Q: What surface does the binder cover on this target, a ferritin/DPS domain-containing protein?
Target sequence: MKNLIGLDKAKAEKLNEKLNELLANYQVFYQNLRGFHWNIKGKTFFELHAKFEEYYNDAVVKVDEIAERILTLEGEPLHTFSAYTSTSSLKEAKGISEGTKAVEIVVQNFSTLVALEREILSLAGEADDEGTVSLMSDYISETEKTLWMLNAYLK
Starting binder sequence: RELTPEEQERLEDAQAEYAKFAKLKEEYLERFGDKGVKMHLRWLERSLAEYEREIRKLEELAQ

Predicted starting complex, target first:
Amino acid sequence: MKNLIGLDKAKAEKLNEKLNELLANYQVFYQNLRGFHWNIKGKTFFELHAKFEEYYNDAVVKVDEIAERILTLEGEPLHTFSAYTSTSSLKEAKGISEGTKAVEIVVQNFSTLVALEREILSLAGEADDEGTVSLMSDYISETEKTLWMLNAYLK
Amino acid sequence: RELTPEEQERLEDAQAEYAKFAKLKEEYLERFGDKGVKMHLRWLERSLAEYEREIRKLEELAQ
């Protein structure tokens, strides 16, 4: 049985479950980045304060895009803090103010996000959901370049 | 006048960070050229400008 945009309903429901997982992870990531932005100290303050802000501004755009995709697939986006924390595999980062440690956590958070995005890419392909494939491909490509740069920064 | 020890440390730190970012920008452009993420190149350039301003400020104090 197909939905209004011509996709298999059962496959779209499974895809929406994974998209909600991604949404929850981005929300925890967003707040981790804001915490890093507020609390960062030391000689790396200038670059990292700005960088974490760039990342959380980017994350909020992606949160909205994922939520809108879930709605397009006739799902319901998760929309409570408790749903985000219980669904996310990313953990809240507490008491981090040292630059190297914050960047290491951001690298691990991006690695978790890109792994989930690859899983969603595969499911979207199986569902013939070219719209979700395109969205995940863009996120993955951007994150791969970000991870390269952050690892070079850490060296 | 001479910089205080604290001002001298700030100068040396800013010079080291500038060199780090100059190398990182060079590596980034070599790897990605015009196919990079504009946000990252902008960040590298802004960081270089911030450290250049810090260096210039401290050098003016030492005149």

A: A mostly helical face, where the target's F46, Y55, W148, M149 and Y153 lie among charged residues such as E47, K51 and K145. The 63-residue minibinder covers it with two helices and their connecting loop. All structures and binding effects here are computed, not measured. Each trial mutates the baseline, the best binder so far.

Q: The first trial combines R31Y, K35R and M39L. R31 in helix 1 rests on the target's W148, the backbone of loop residue K35 hydrogen-bonds to target K145, and M39 in helix 2 lies against target E54 and Y55. Does this weaken or strengthen the grip?

A: It is predicted to weaken it, so the baseline stays. The variant has no reliable placement on the target, and the loss cannot be assigned to any one mutation.

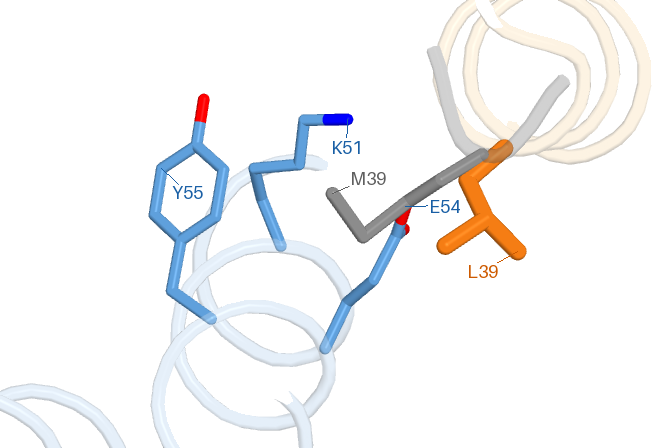
M39L is shown by the target's K51, E54 and Y55, with the old side chain gray, the new one orange and target residues blue. Dashes in these pictures mark polar contacts in a single prediction; the discussion ignores those that don't recur across predictions.

Q: E50 in helix 2 has no lasting contact with the target. How would binding shift with E50Y?

A: It would probably strengthen, and E50Y joins the baseline. The tyrosine settles against the target's F46, and binder D13 gains a salt bridge to target K43. An aromatic ring likely covers the greasy phenylalanine better than a charged glutamate can.

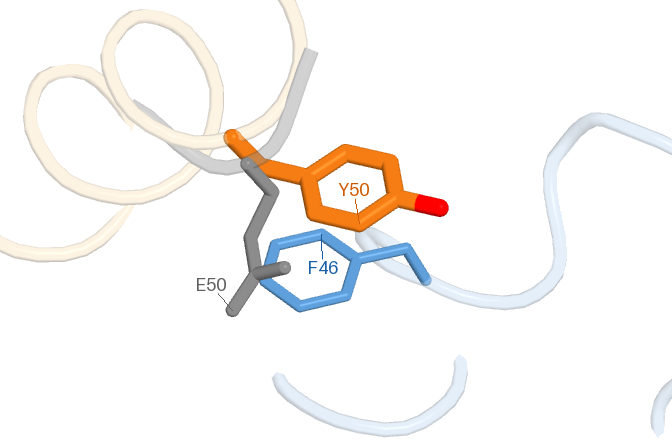
E50Y is shown with the target's F46.

Q: L58, further along helix 2, also lacks a steady contact. Rank L58Y against the baseline: which binds more strongly?

A: Neither; they look equivalent in the predictions, and leucine stays. This tyrosine finds no partner on the target, so its ring apparently has nothing to add.

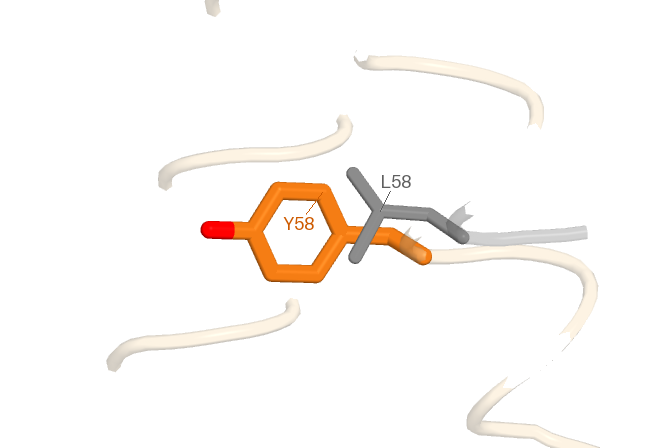
L58Y is shown, with no target residue near enough to draw.

Q: H40 in helix 2 hydrogen-bonds to the target's K51 and T146 and touches Y55, T146 and M149. Is the interaction likely to be reinforced by H40D?

A: Yes, it is predicted to be reinforced, and D40 is kept. Aspartate forms a salt bridge with target K51, hydrogen-bonds to Y55 and T146, and still touches M149. Binder L44 now reaches that methionine too, while binder M39 leaves target E54. A carboxylate plausibly suits this spot because it can pair with a lysine while accepting hydrogen bonds from neighboring hydroxyls.

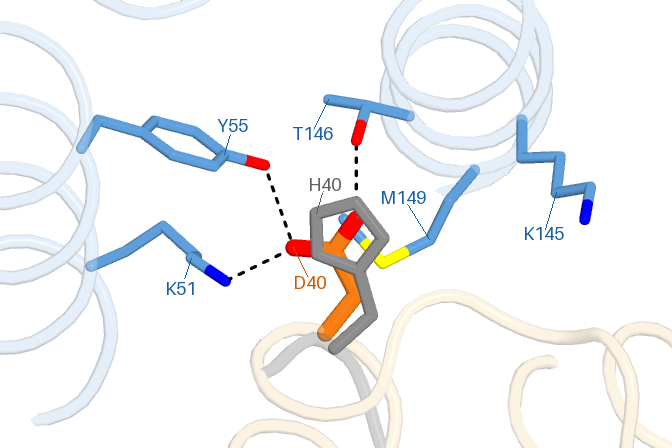
H40D is shown among the target's K51, Y55, K145, T146 and M149.

Q: Take Y28G, F32H and Y51F together. In helix 1, Y28 covers the target's W148 and M149, and F32 its K145 and W148. In helix 2, Y51 touches target E47 and hydrogen-bonds to it and to the K43 backbone. Is this variant better, worse or the same?

A: Far worse by prediction, with no dependable bound structure, so it is dropped. Glycine removes a ring, histidine makes another smaller and more polar, and phenylalanine lacks tyrosine's hydrogen-bonding hydroxyl. Any of these could contribute.

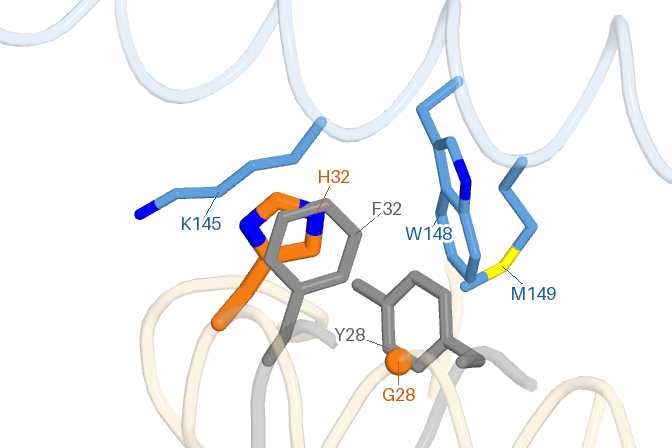
F32H and Y28G are shown by the target's K145, W148 and M149.

Q: E9, early in helix 1, makes no regular contact with the target. Does E9D tend to improve or spoil binding?

A: It seems to do neither in the model and is not adopted. The shorter side chain has the same charge and likewise stays clear of the target.

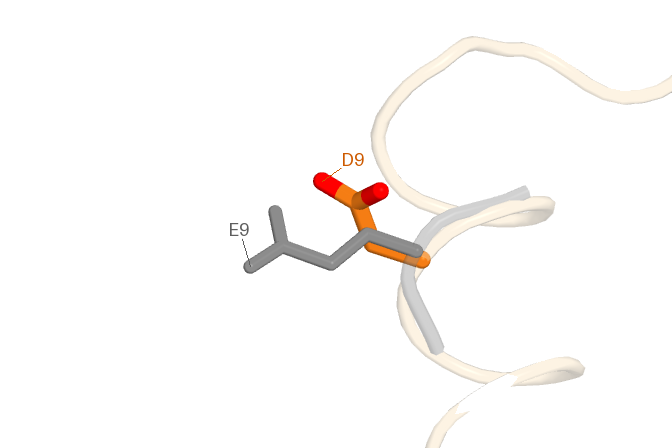
E9D is shown, with no target residue in drawing range.

Q: V37 in the loop leans on the target's E142 and K145. Does V37Q weaken or strengthen the grip?

A: Neither; the predicted grip is essentially unchanged, and valine remains. Glutamine keeps those contacts and adds a hydrogen bond to target T146. However, binder D40 loses its hydrogen bonds to target Y55 and T146, and binder M39 loses contact with target D58. The gain and losses may cancel, so a new bond must be weighed against what it displaces.

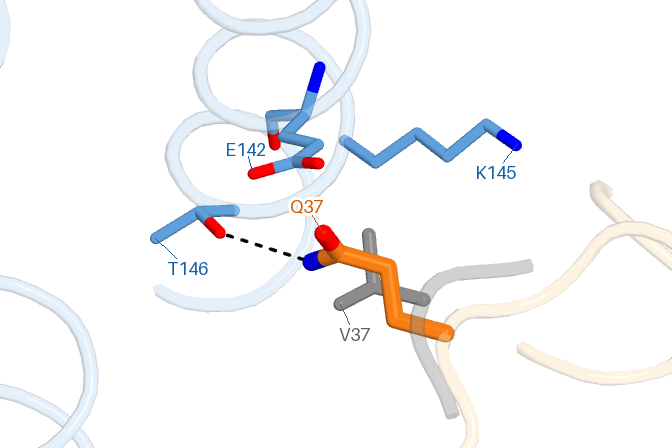
V37Q is shown with the target's E142, K145 and T146.

Q: In helix 1, E9 is still free of the target, and D13 now only grazes target K43. S47 in helix 2 brushes target F46 and E47. How would binding shift with E9D, D13N and S47T?

A: It would probably strengthen, and all three enter the baseline. N13 rests on target K43 and hydrogen-bonds to its backbone, T47 presses against target E47, and D9 still has no steady contact. Asparagine's amide can donate a hydrogen bond, and threonine's extra methyl may fill a gap. E9D alone made no apparent difference, which points toward the other two without separating them.

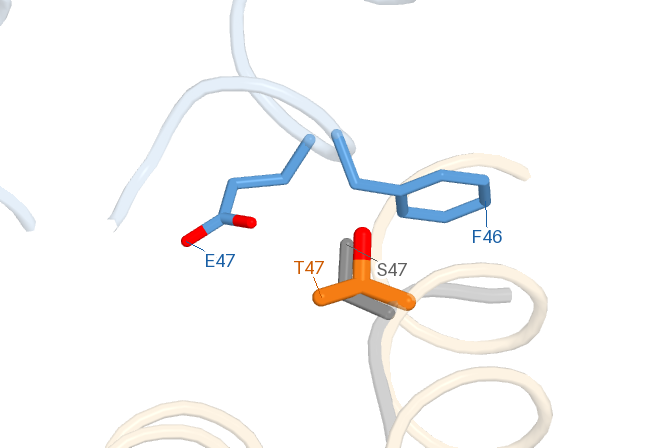
S47T is shown beside the target's F46 and E47.

Q: Y50 in helix 2 lies on the target's F46. Rank the reversal, Y50E, against the baseline.

A: The baseline is predicted to bind far more strongly, so tyrosine stays. Glutamate does touch F46 here, but binder Y51 loses its hydrogen bond to the backbone of target K43. Mere contact appears insufficient: the ring probably covers F46 better and may steady its neighbor. The swap favors tyrosine in both directions.

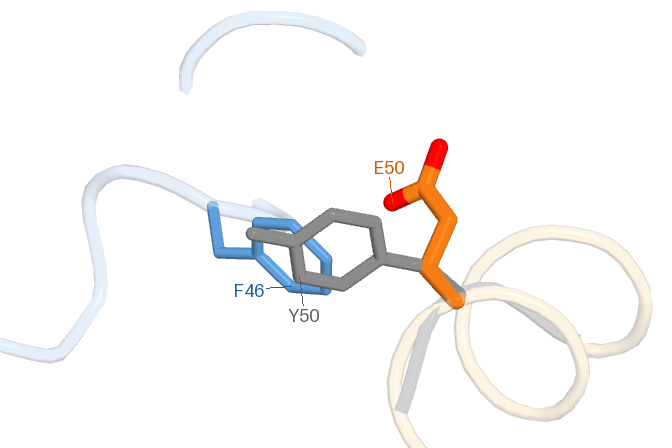
Y50E is shown with the target's F46.

Q: In helix 1, E17 sits near the like-charged target E47, K20 touches target Y153 and hydrogen-bonds to its backbone, and F32 rests on target K145 and W148. Is the interaction likely to be reinforced by E17W, K20E and F32M?

A: No, it is likely to be badly undermined, and the set is discarded. No trustworthy arrangement of the complex emerges. Tryptophan might crowd the interface, glutamate cannot donate lysine's hydrogen bond, and methionine lacks a ring, but their effects cannot be told apart.

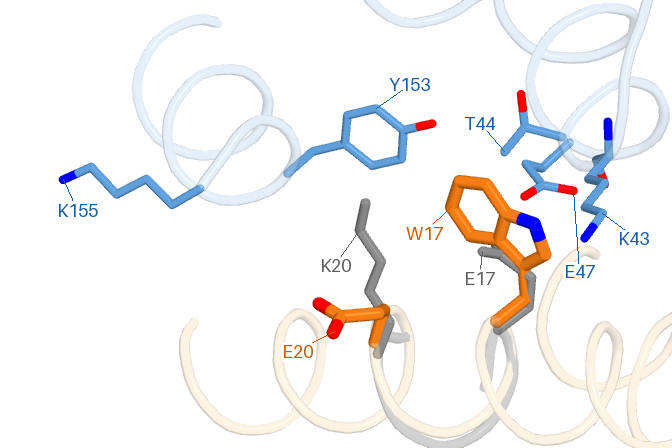
E17W and K20E are shown with the variant laid onto the earlier design's pose, near the target's K43, T44, E47, Y153 and K155.

Q: R31 in helix 1 lies against the target's W148. Is R31Q better, worse or the same for binding?

A: About the same by prediction, so arginine is retained. Glutamine also rests on the tryptophan, suggesting that this contact does not need a positive charge.

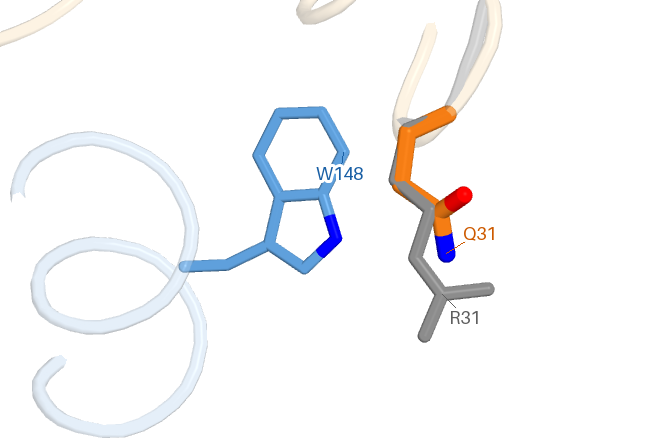
R31Q is shown against the target's W148.

Q: E27 in helix 1 only skims the target's W148. Does E27G tend to improve or spoil binding?

A: The model suggests neither, and the baseline stands. Glycine remains in marginal contact with W148. It can destabilize a helix, but no clear cost shows here, and the glutamate probably contributes little to the interface.

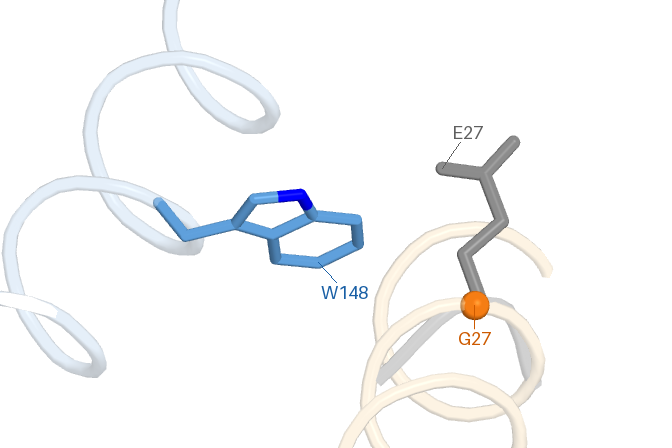
E27G is shown near the target's W148.

Q: E60, near the end of helix 2, has no steady partner on the target. Does E60A weaken or strengthen the grip?

A: Neither; the computed grip holds about level, and E60 stays. Alanine has no partner either, and the lost charge is presumably too distant to matter.

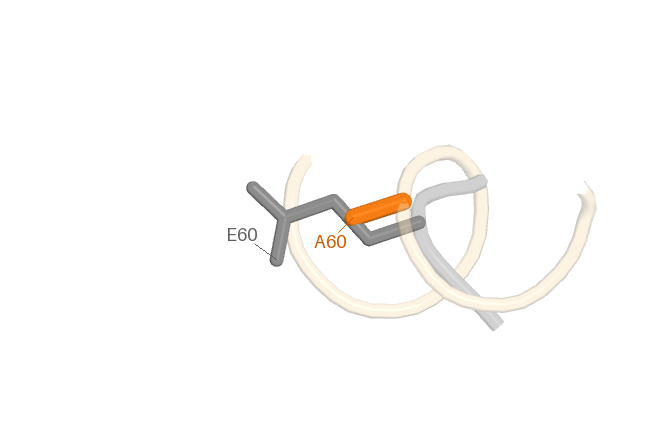
E60A is shown, with no target residue close enough to include.

Q: L58 in helix 2 remains away from the interface. How would binding shift with L58Y on the present baseline?

A: It would probably not shift, and leucine is again kept. The mutations adopted since the earlier attempt have not brought this tyrosine into steady contact with the target.

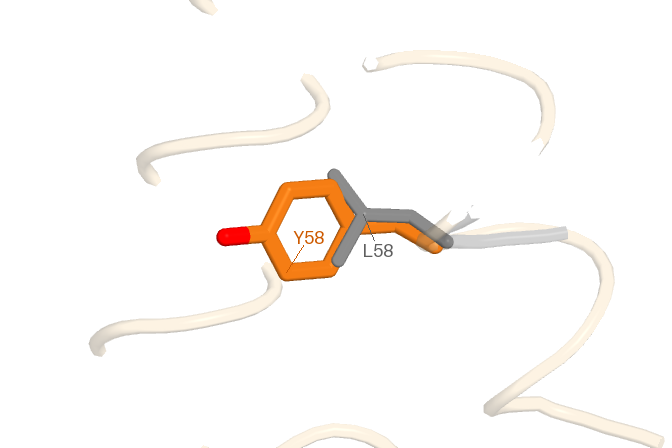
L58Y is shown again, with no target residue nearby to draw.

Q: F21 in helix 1 sits against the target's E47 and Y153. Rank F21N against the baseline.

A: The baseline is expected to bind far more strongly, so F21 stays. Asparagine hardly reaches either residue. Binder D40 gains packing against target T146 and binder R42 a salt bridge to target E54, but these evidently do not compensate. The small polar side chain likely leaves bare a surface that the ring covered.

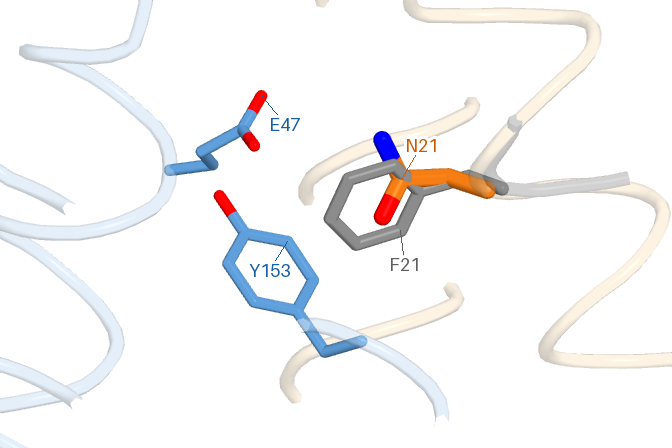
F21N is shown with the target's E47 and Y153.

Q: E17 in helix 1 still holds a negative charge close to the target's E47. Is the interaction likely to be reinforced by E17S?

A: No, it is likely left as is, and the mutation is not kept. Serine removes the pairing of like charges but makes no steady contact of its own. The repulsion may be mild, perhaps screened by water.

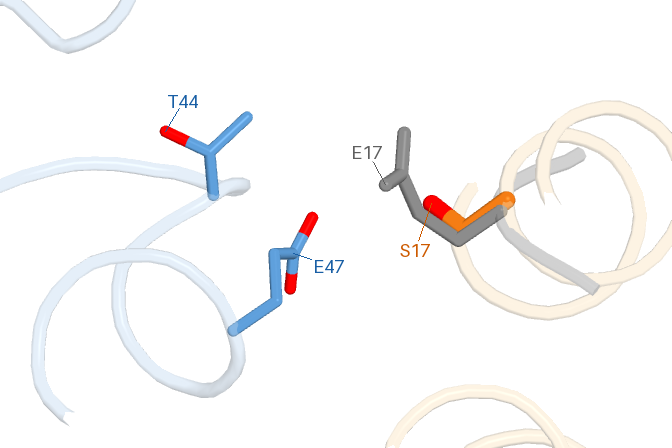
E17S is shown near the target's T44 and E47.

Q: Which design comes out best overall?

A: The one carrying E9D, D13N, H40D, S47T and E50Y. It is predicted to bind far better than the start, with a confidently modelled interface.
Final binder sequence: RELTPEEQDRLENAQAEYAKFAKLKEEYLERFGDKGVKMDLRWLERTLAYYEREIRKLEELAQ

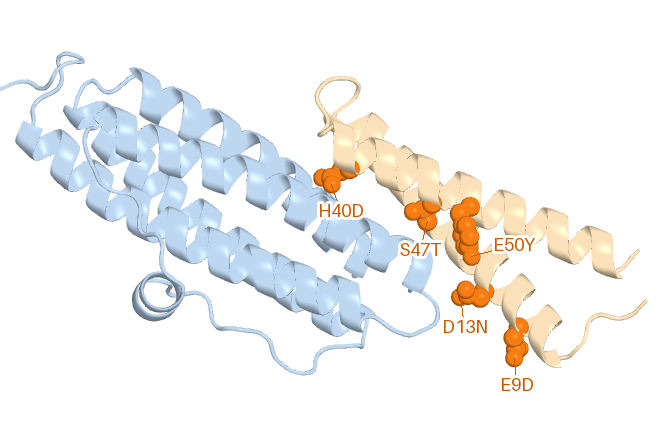
The whole final complex is shown with the target pale blue, the binder pale orange and side chains that differ from the start as orange spheres.

Q: What does this target want from a binder?

A: The predictions favor aromatic rings at binder positions 21 and 50, with phenylalanine against the target's E47 and Y153 and tyrosine on its F46. They also favor aspartate at 40, meeting target K51, Y55 and T146. N13 by the target's K43 backbone and T47 against its E47 are supported only as part of a group.

The modelled interface also rests on binder L24, Y28, F32, W43 and L44, which cover the target patch of W148, M149 and Y153, and on hydrogen bonds from binder K20 and Y51. None was mutated alone, so their individual weight is uncertain.

The predictions argue against asparagine at 21, glutamate at 50, and stripping several rings or hydrogen-bonding groups at once. The single mutations tried at binder positions 9, 17, 27, 31, 37, 58 and 60 leave predicted binding about the same. Added bulk or a new hydrogen bond appears useful only if it reaches the target without displacing good contacts.